Client: The target is a nucleotidyltransferase domain-containing protein from Bacillota.

Target sequence: MQANLSEARNNLKNKLLANACVVISEIQKANLNNLLEIGLFGSLACNTFTCNSDADIYLVFDESIPDRTVKGMLRSIAEENNCDIVFINSSSLYKDNPDLLAAEILKNRIILWRKC

Starting minibinder: SEVERLRARIRELARRIEVAAGQLRLLSEMGIIKGRMFMKAVKASHQIREFDSDDPEIMKRFVRKLEKRLAELHEFLKRVARRLRGEEGGEEDD

In silico complex, binder last:
């Protein structure tokens, strides 16, 4: 019984990670010039996910987040793969007193890709 | 128009999420909850601020996402309220 619950949780985790990997691969194909970082945050990154959780992905952009057309494309990619996505510019994420979301990302993130 | 109605709906959902976020913030500051649900409200508010579309189908999907989030926040708040009134046992949160 307990081993089966643990196995089911591991299967869910692997599914969420696989979904996130597909999204990251699709985002990288878009070859966005001002994209600086892609990673995980939220319940998957903290290992607090449930059966109703999506994989939470954050994207960090130089200067400003993308326009509505690019944002729409990126959201569509995420939605098609059961992922949730947020956009944040670098100055908002790395300022001295970041807001609550930025602080949560910095505390618990798993960086999956970063521009050199 | 449909776009104007959907914008009005998004604004109303944003207002309700902000009210729930305020309640969750207070509960987290008091140590009654761990704050995971509060952060879900914070994330939703961020996504509302970055949302920019005139496509009704995109807007409808976003509305449904916000409605689902709000329902989740409300259900959590109901569970906490029941615990605080002694209708559910235990000191443990979540």
């Amino acid at each position: 019984m307990q081993a089966n619950l643990s196995e089911a949780r591991n299967n869910l985790k692997n599914k969420l990670l696989a979904n996130a990997c597909v999204v990251i691969s699709e985002i990288q194909k878009a070859n966005l010039n001002n994209l600086l970082e892609i990673g995980l945050f939220g319940s998957l990154a903290c290992n607090t996910f449930t059966c109703n959780s999506d994989a939470d992905i954050y994207l960090v952009f130089d200067e400003s987040i993308p326009d509505r057309t690019v944002k729409g494309m990126l959201r569509s990619i995420a939605e098609e793969n059961n992922c949730d996505i947020v956009f944040i510019n670098s100055s908002s994420l790395y300022k001295d007193n970041p807001d609550l979301l930025a602080a949560e990302i910095l505390k618990n993130r798993i960086i999956l890709w970063r521009k050199c | 128009s449909e776009v104007e109605r959907l914008r009005a709906r998004i604004r109303e959902l944003a207002r309700r999420i902000e009210v729930a976020a305020g309640q969750l913030r207070l509960l987290s500051e008091m140590g009654i909850i761990k704050g995971r649900m509060f952060m879900k409200a914070v994330k939703a508010s961020h996504q509302i601020r970055e949302f920019d579309s005139d496509d009704p189908e995109i807007m409808k999907r976003f509305v449904r996402k916000l409605e689902k989030r709000l329902a989740e926040l409300h259900e959590f708040l109901k569970r906490v309220a029941r615990r605080l009134r002694g209708e559910e046992g235990g000191e443990e949160d979540d």

Consultant: Every structure and binding effect we discuss is predicted by computation rather than measured.

Client: The first step changes the binder by M39→T, E50→W and F51→Y. What happens?

Consultant: It ranks far lower than the starting design, which stays the parent, meaning the best so far. In the parent, M39 rests on target E104, F51 grazes target R75, and E50 lies against target V86 and F87, hydrogen-bonding to the latter's backbone. The variant has no reliable placement, so I can only suggest that tryptophan is too bulky.

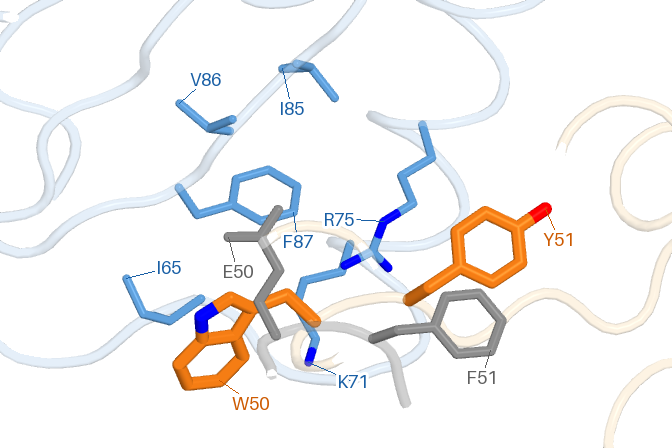
Binder E50→W and F51→Y near target R75, V86 and F87, with old side chains gray, new ones orange and target residues blue. The close-ups each come from a single predicted structure, whose polar contacts are dashed; only those that persist from model to model count as bonds in the text.

Client: What about R16→Q?

Consultant: Predicted binding is essentially unchanged, and the parent stays. Neither side chain at this first-helix position keeps in touch with the target.

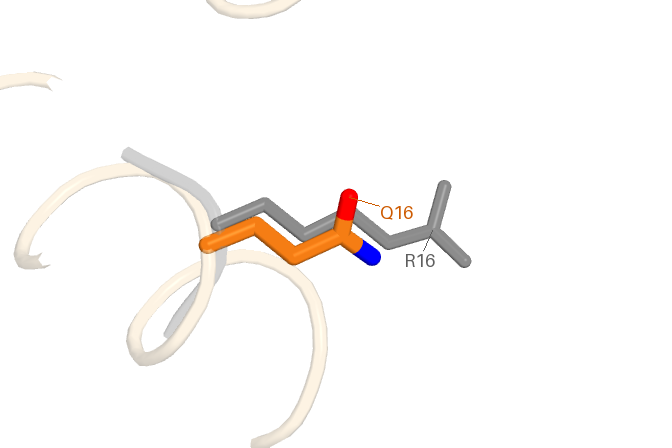
Binder R16→Q, with no target residue close enough to draw.

Client: And R5→E, S28→A and H46→Y together?

Consultant: That design ranks lower. Binder positions 5 and 28 lie off the interface. H46, on the second helix, sits against target V86 and L101 and hydrogen-bonds to the backbone of target F87. Tyrosine keeps all this and adds packing on F87, so the contacts don't explain the decline.

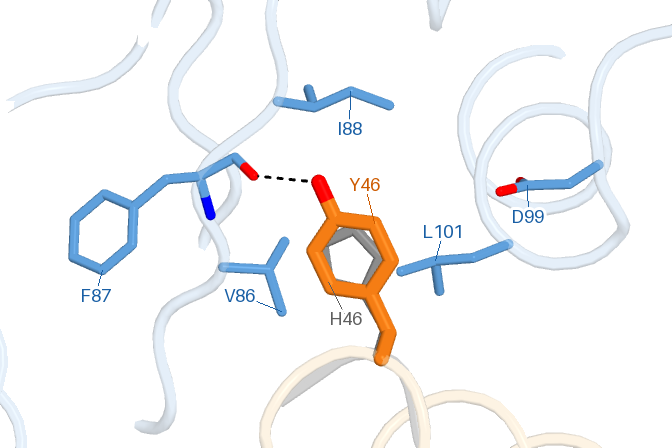
Binder H46→Y beside target V86, F87 and L101.

Client: How does V42→Y fare?

Consultant: It is predicted to bind much more weakly. Both residues meet target L100 and L101 from the second helix, but with tyrosine, binder H46 loses contact with target V86. The larger ring probably disturbs the helix's fit on this hydrophobic patch.

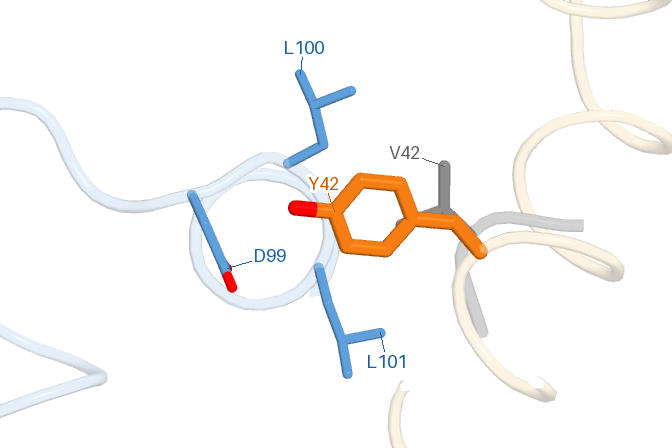
Binder V42→Y beside target D99, L100 and L101.

Client: What comes of R36→A, K43→L and D52→P?

Consultant: Predicted binding is far weaker, with no dependable bound structure. The parent's R36 only brushes target T48, but its K43 forms salt bridges with target D56 and D84, and its D52 with target R68. Removing those charges is a plausible cause, though the changes can't be separated.

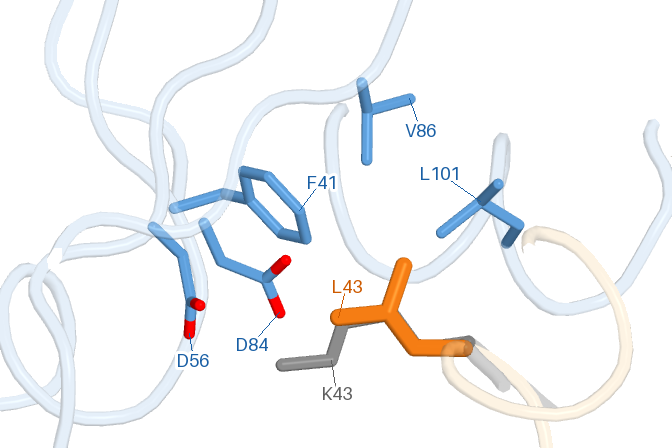
Binder K43→L among target F41, D56, D84 and V86.

Client: What does H46→M do alone?

Consultant: It ranks far lower, and the binder's position becomes uncertain. Methionine is flexible and cannot donate a side-chain hydrogen bond, which suggests that histidine's ring or its bond to the target F87 backbone helps seat the helix.

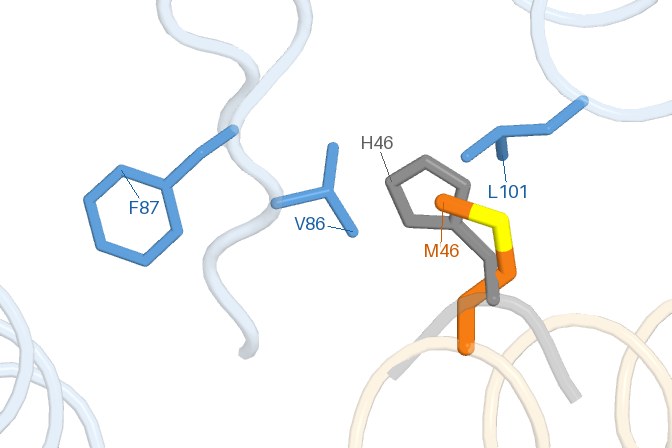
Binder H46→M near target V86, F87 and L101.

Client: Suppose F38→L, K43→N and E50→F are combined.

Consultant: The result is predicted to bind far more weakly and finds no convincing fit. It gives up the F38 ring lying on target L100, the K43 charge facing the target's aspartates, and the E50 carboxylate beside target F87. Any of these could matter.

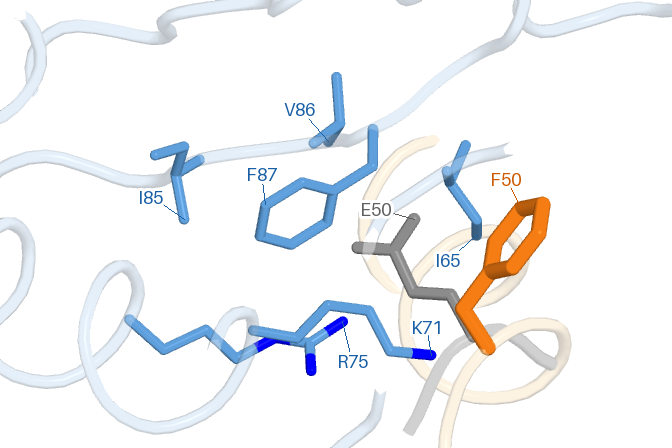
Binder E50→F near target K71, R75, V86 and F87.

Client: And L26→T, E50→M and D54→T?

Consultant: This step ranks higher, and all three changes pass into the new parent. M50 trades contacts with target V86 and F87 for packing against target I65, while its backbone still hydrogen-bonds to target K71 and R75. Binder position 26 stays off the interface, and T54 loses the aspartate's salt bridge to target R68.

Nearby, binder F51 settles onto target R75, and binder H46 leaves target V86. Binder D52 moves its salt bridge from target R68 to K71, gaining a backbone hydrogen bond to R68. Flexible methionine may let the loop sit better, but no change is isolated.

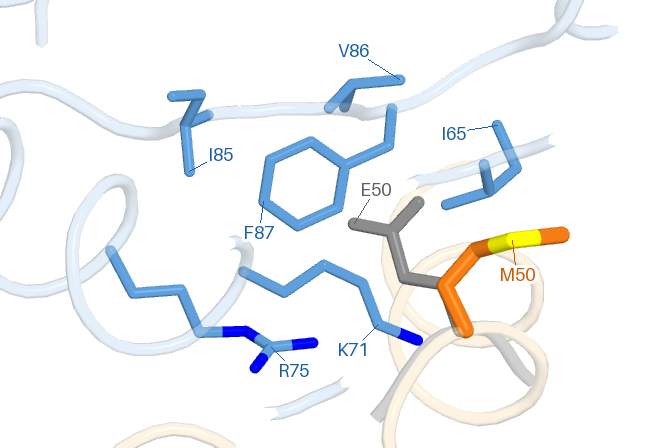
Binder E50→M near target I65, K71, R75 and F87.

Client: What is the effect of R36→Q?

Consultant: It ranks about level, so R36 stays. Arginine leans on target T48 from the second helix, whereas glutamine hardly reaches it, suggesting that this contact contributes little.

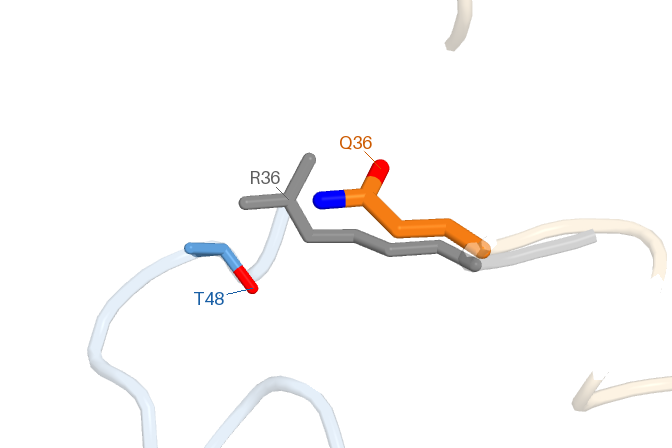
Binder R36→Q beside target T48.

Client: How about Q47→T, M50→Y and R69→Q?

Consultant: Predicted binding is much weaker, and no clear complex emerges. In the parent, Q47 hydrogen-bonds to target D84 and the backbone of target I85, while R69 just skims D84. Threonine may be too short for those bonds, and tyrosine may fit poorly where methionine meets target I65.

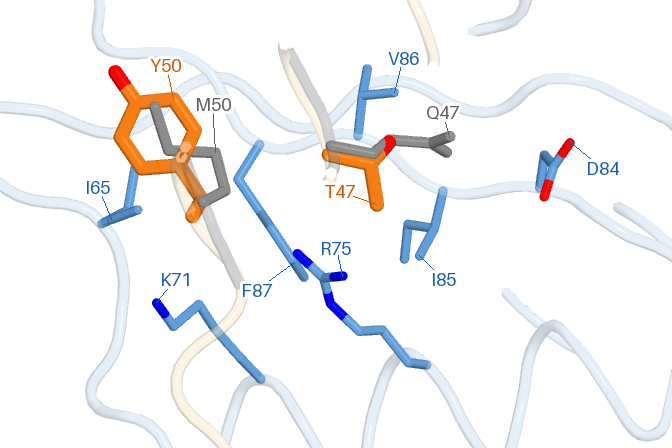
Binder M50→Y and Q47→T near target I65, D84 and I85.

Client: Next come F38→N, H46→F and S53→Q.

Consultant: Together they rank far lower. N38 loses the contact with target L100. F46 lies against target V86, F87 and L101 but lacks histidine's hydrogen bond to the F87 backbone. In the binder's loop, Q53 gains a bond to the backbone of target R68, apparently too little to compensate.

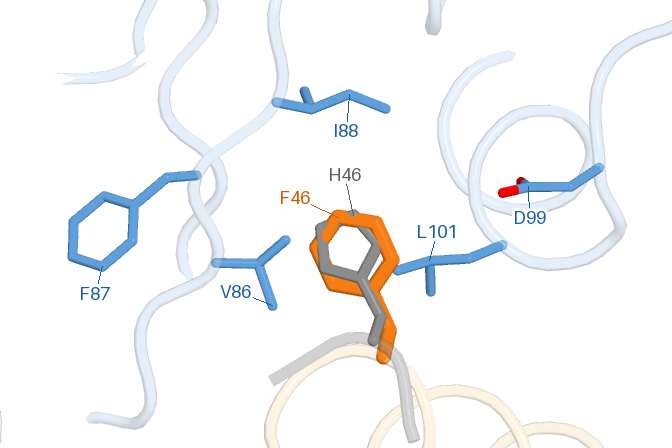
Binder H46→F beside target V86, F87 and L101.

Client: And R7→Q?

Consultant: The ranking hardly moves, and the change is dropped. This first-helix position makes no lasting target contact with either residue.

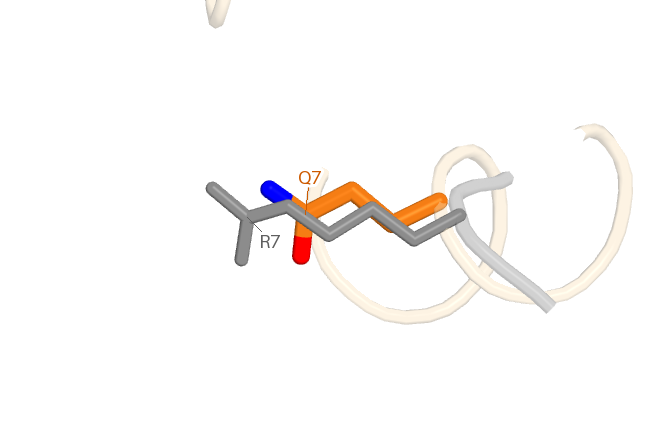
Binder R7→Q, with no target residue within drawing range.

Client: What happens with K43→M?

Consultant: It is predicted to bind more weakly. Methionine still lies against target F41 and V86, but merely touches target D56 and D84, where lysine forms salt bridges. As this change comes alone, it suggests that the positive charge matters beyond the packing.

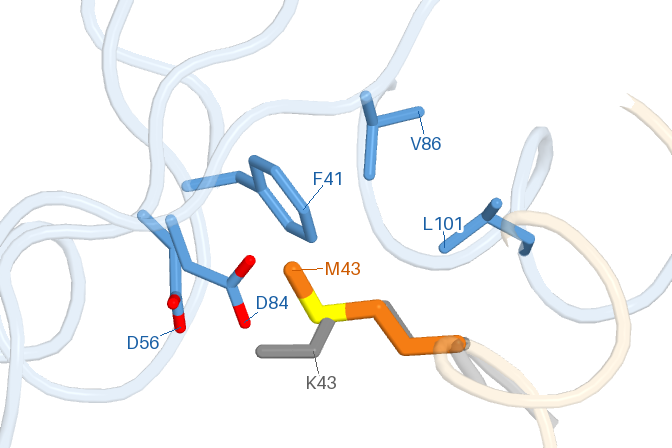
Binder K43→M among target F41, D56, D84 and V86.

Client: What about M39→P, R61→A and K65→Q?

Consultant: That variant ranks far lower and cannot be placed with confidence. The parent's M39 contacts target L100, L101 and E104, and on its third helix R61 pairs with target E79 and K65 with target D84. Both charges disappear, and proline may also distort the second helix.

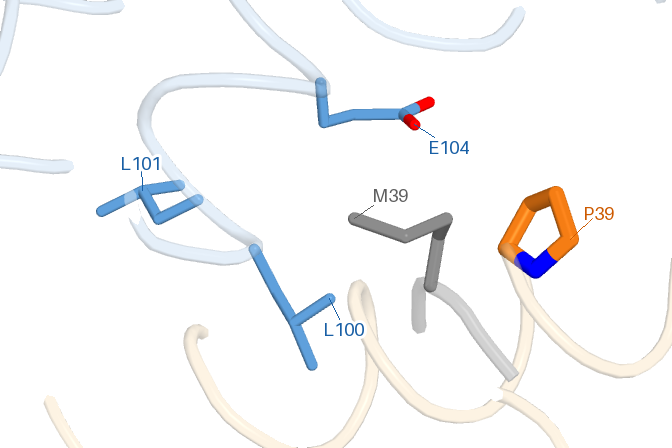
Binder M39→P near target L100, L101 and E104.

Client: How does R69→K compare with the parent?

Consultant: Its predicted binding is far weaker. Arginine on this third-helix site scarcely reaches target D84, while lysine forms a salt bridge with it. That apparent gain leaves the result unexplained.

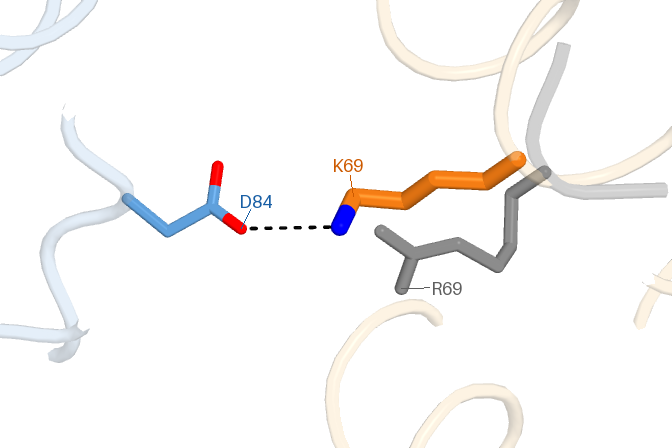
Binder R69→K beside target D84.

Client: And R36→T, D52→E and R69→E?

Consultant: The design ranks much lower, with no trustworthy bound arrangement. Glutamate's extra length may upset the fit D52 has with target R68 and K71, and E69 could repel target D84. Replacing R36, which rests on target T48, seems a less likely cause, since glutamine is tolerated there.

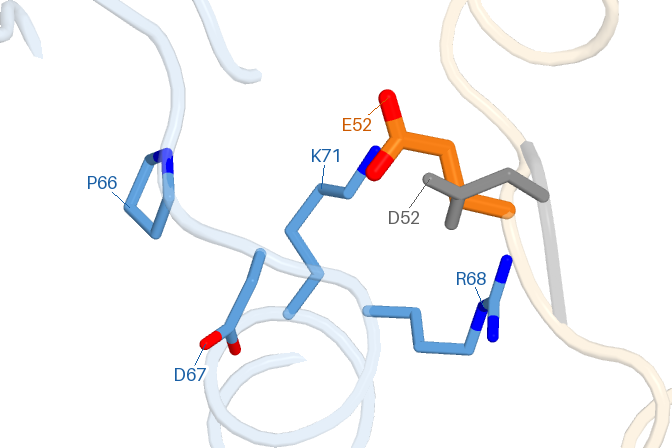
Binder D52→E, overlaid on the parent's pose, near target R68 and K71.

Client: What do F38→I, D52→Q and R61→H give?

Consultant: Far weaker predicted binding, again without a settled placement. Glutamine cannot keep the salt bridge to target K71, mostly neutral histidine is a poor partner for target E79, and isoleucine replaces the ring on target L100. The share of each is unknown.

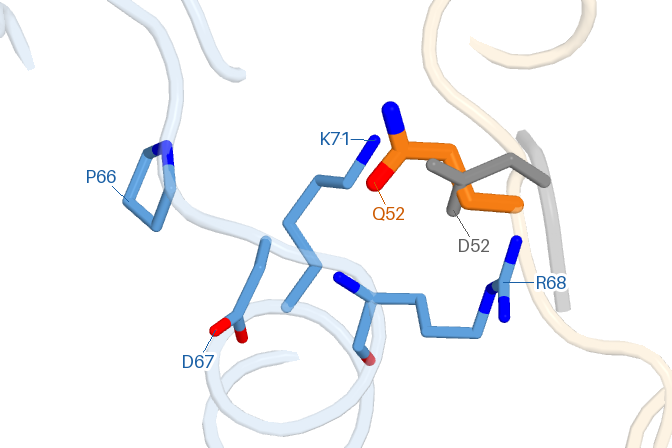
Binder D52→Q, overlaid on the parent's pose, near target R68 and K71.

Client: How do R36→W, M39→P and F51→M fare?

Consultant: They rank lower. W36 contacts target G42 and C46 instead of T48, and M51 stays on target R75. P39 keeps target E104 but loses L100 and L101. That lost hydrophobic packing, or strain from proline in a helix, may be responsible.

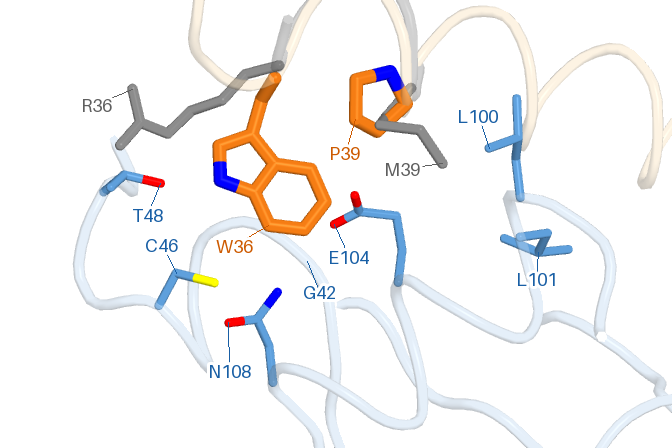
Binder R36→W and M39→P near target G42, C46, T48, L100 and E104.

Client: What about I58→E?

Consultant: It is predicted to bind more tightly and becomes the parent. Isoleucine at this third-helix site has no stable target contact, whereas glutamate forms a salt bridge with target R75. The added charge pair probably explains the gain.

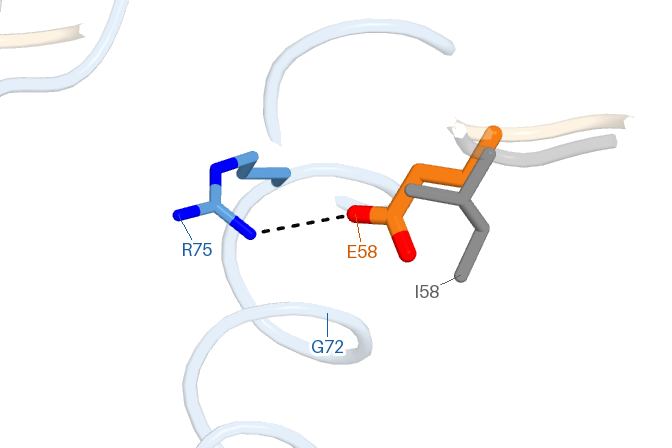
Binder I58→E near target G72 and R75.

Client: Which design is best overall?

Consultant: The one carrying L26→T, E50→M, D54→T and I58→E. It ranks higher than the start, and its interface is confidently predicted.

Final sequence: SEVERLRARIRELARRIEVAAGQLRTLSEMGIIKGRMFMKAVKASHQIRMFDSTDPEEMKRFVRKLEKRLAELHEFLKRVARRLRGEEGGEEDD

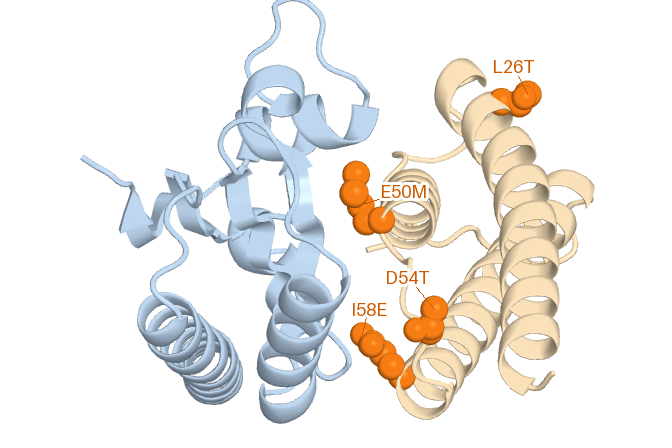
The final complex, with the target pale blue, the binder pale orange and side chains that differ from the start as orange spheres.

Client: So what does this target want from a binder?

Consultant: The predictions favor a second helix with hydrophobic F38, M39 and a compact V42 against target L100, L101 and E104. Further along, they favor a positive K43 for target D56 and D84, and hydrogen-bonding H46 and Q47 for the target's strand backbone at F87 and I85.

Around that helix, the best model packs binder M50 on target I65 and binder F51 on target R75. It also matches charges: binder D52 and E58 with target K71 and R75, and binder R61 and K65 with target E79 and D84.

Single changes argue against tyrosine at binder position 42, methionine at 43 or 46, and lysine at 69. Aromatics at 46 or 50, proline at 39 and replacements for F38 or D52 also look unfavorable, though they appear only alongside other changes.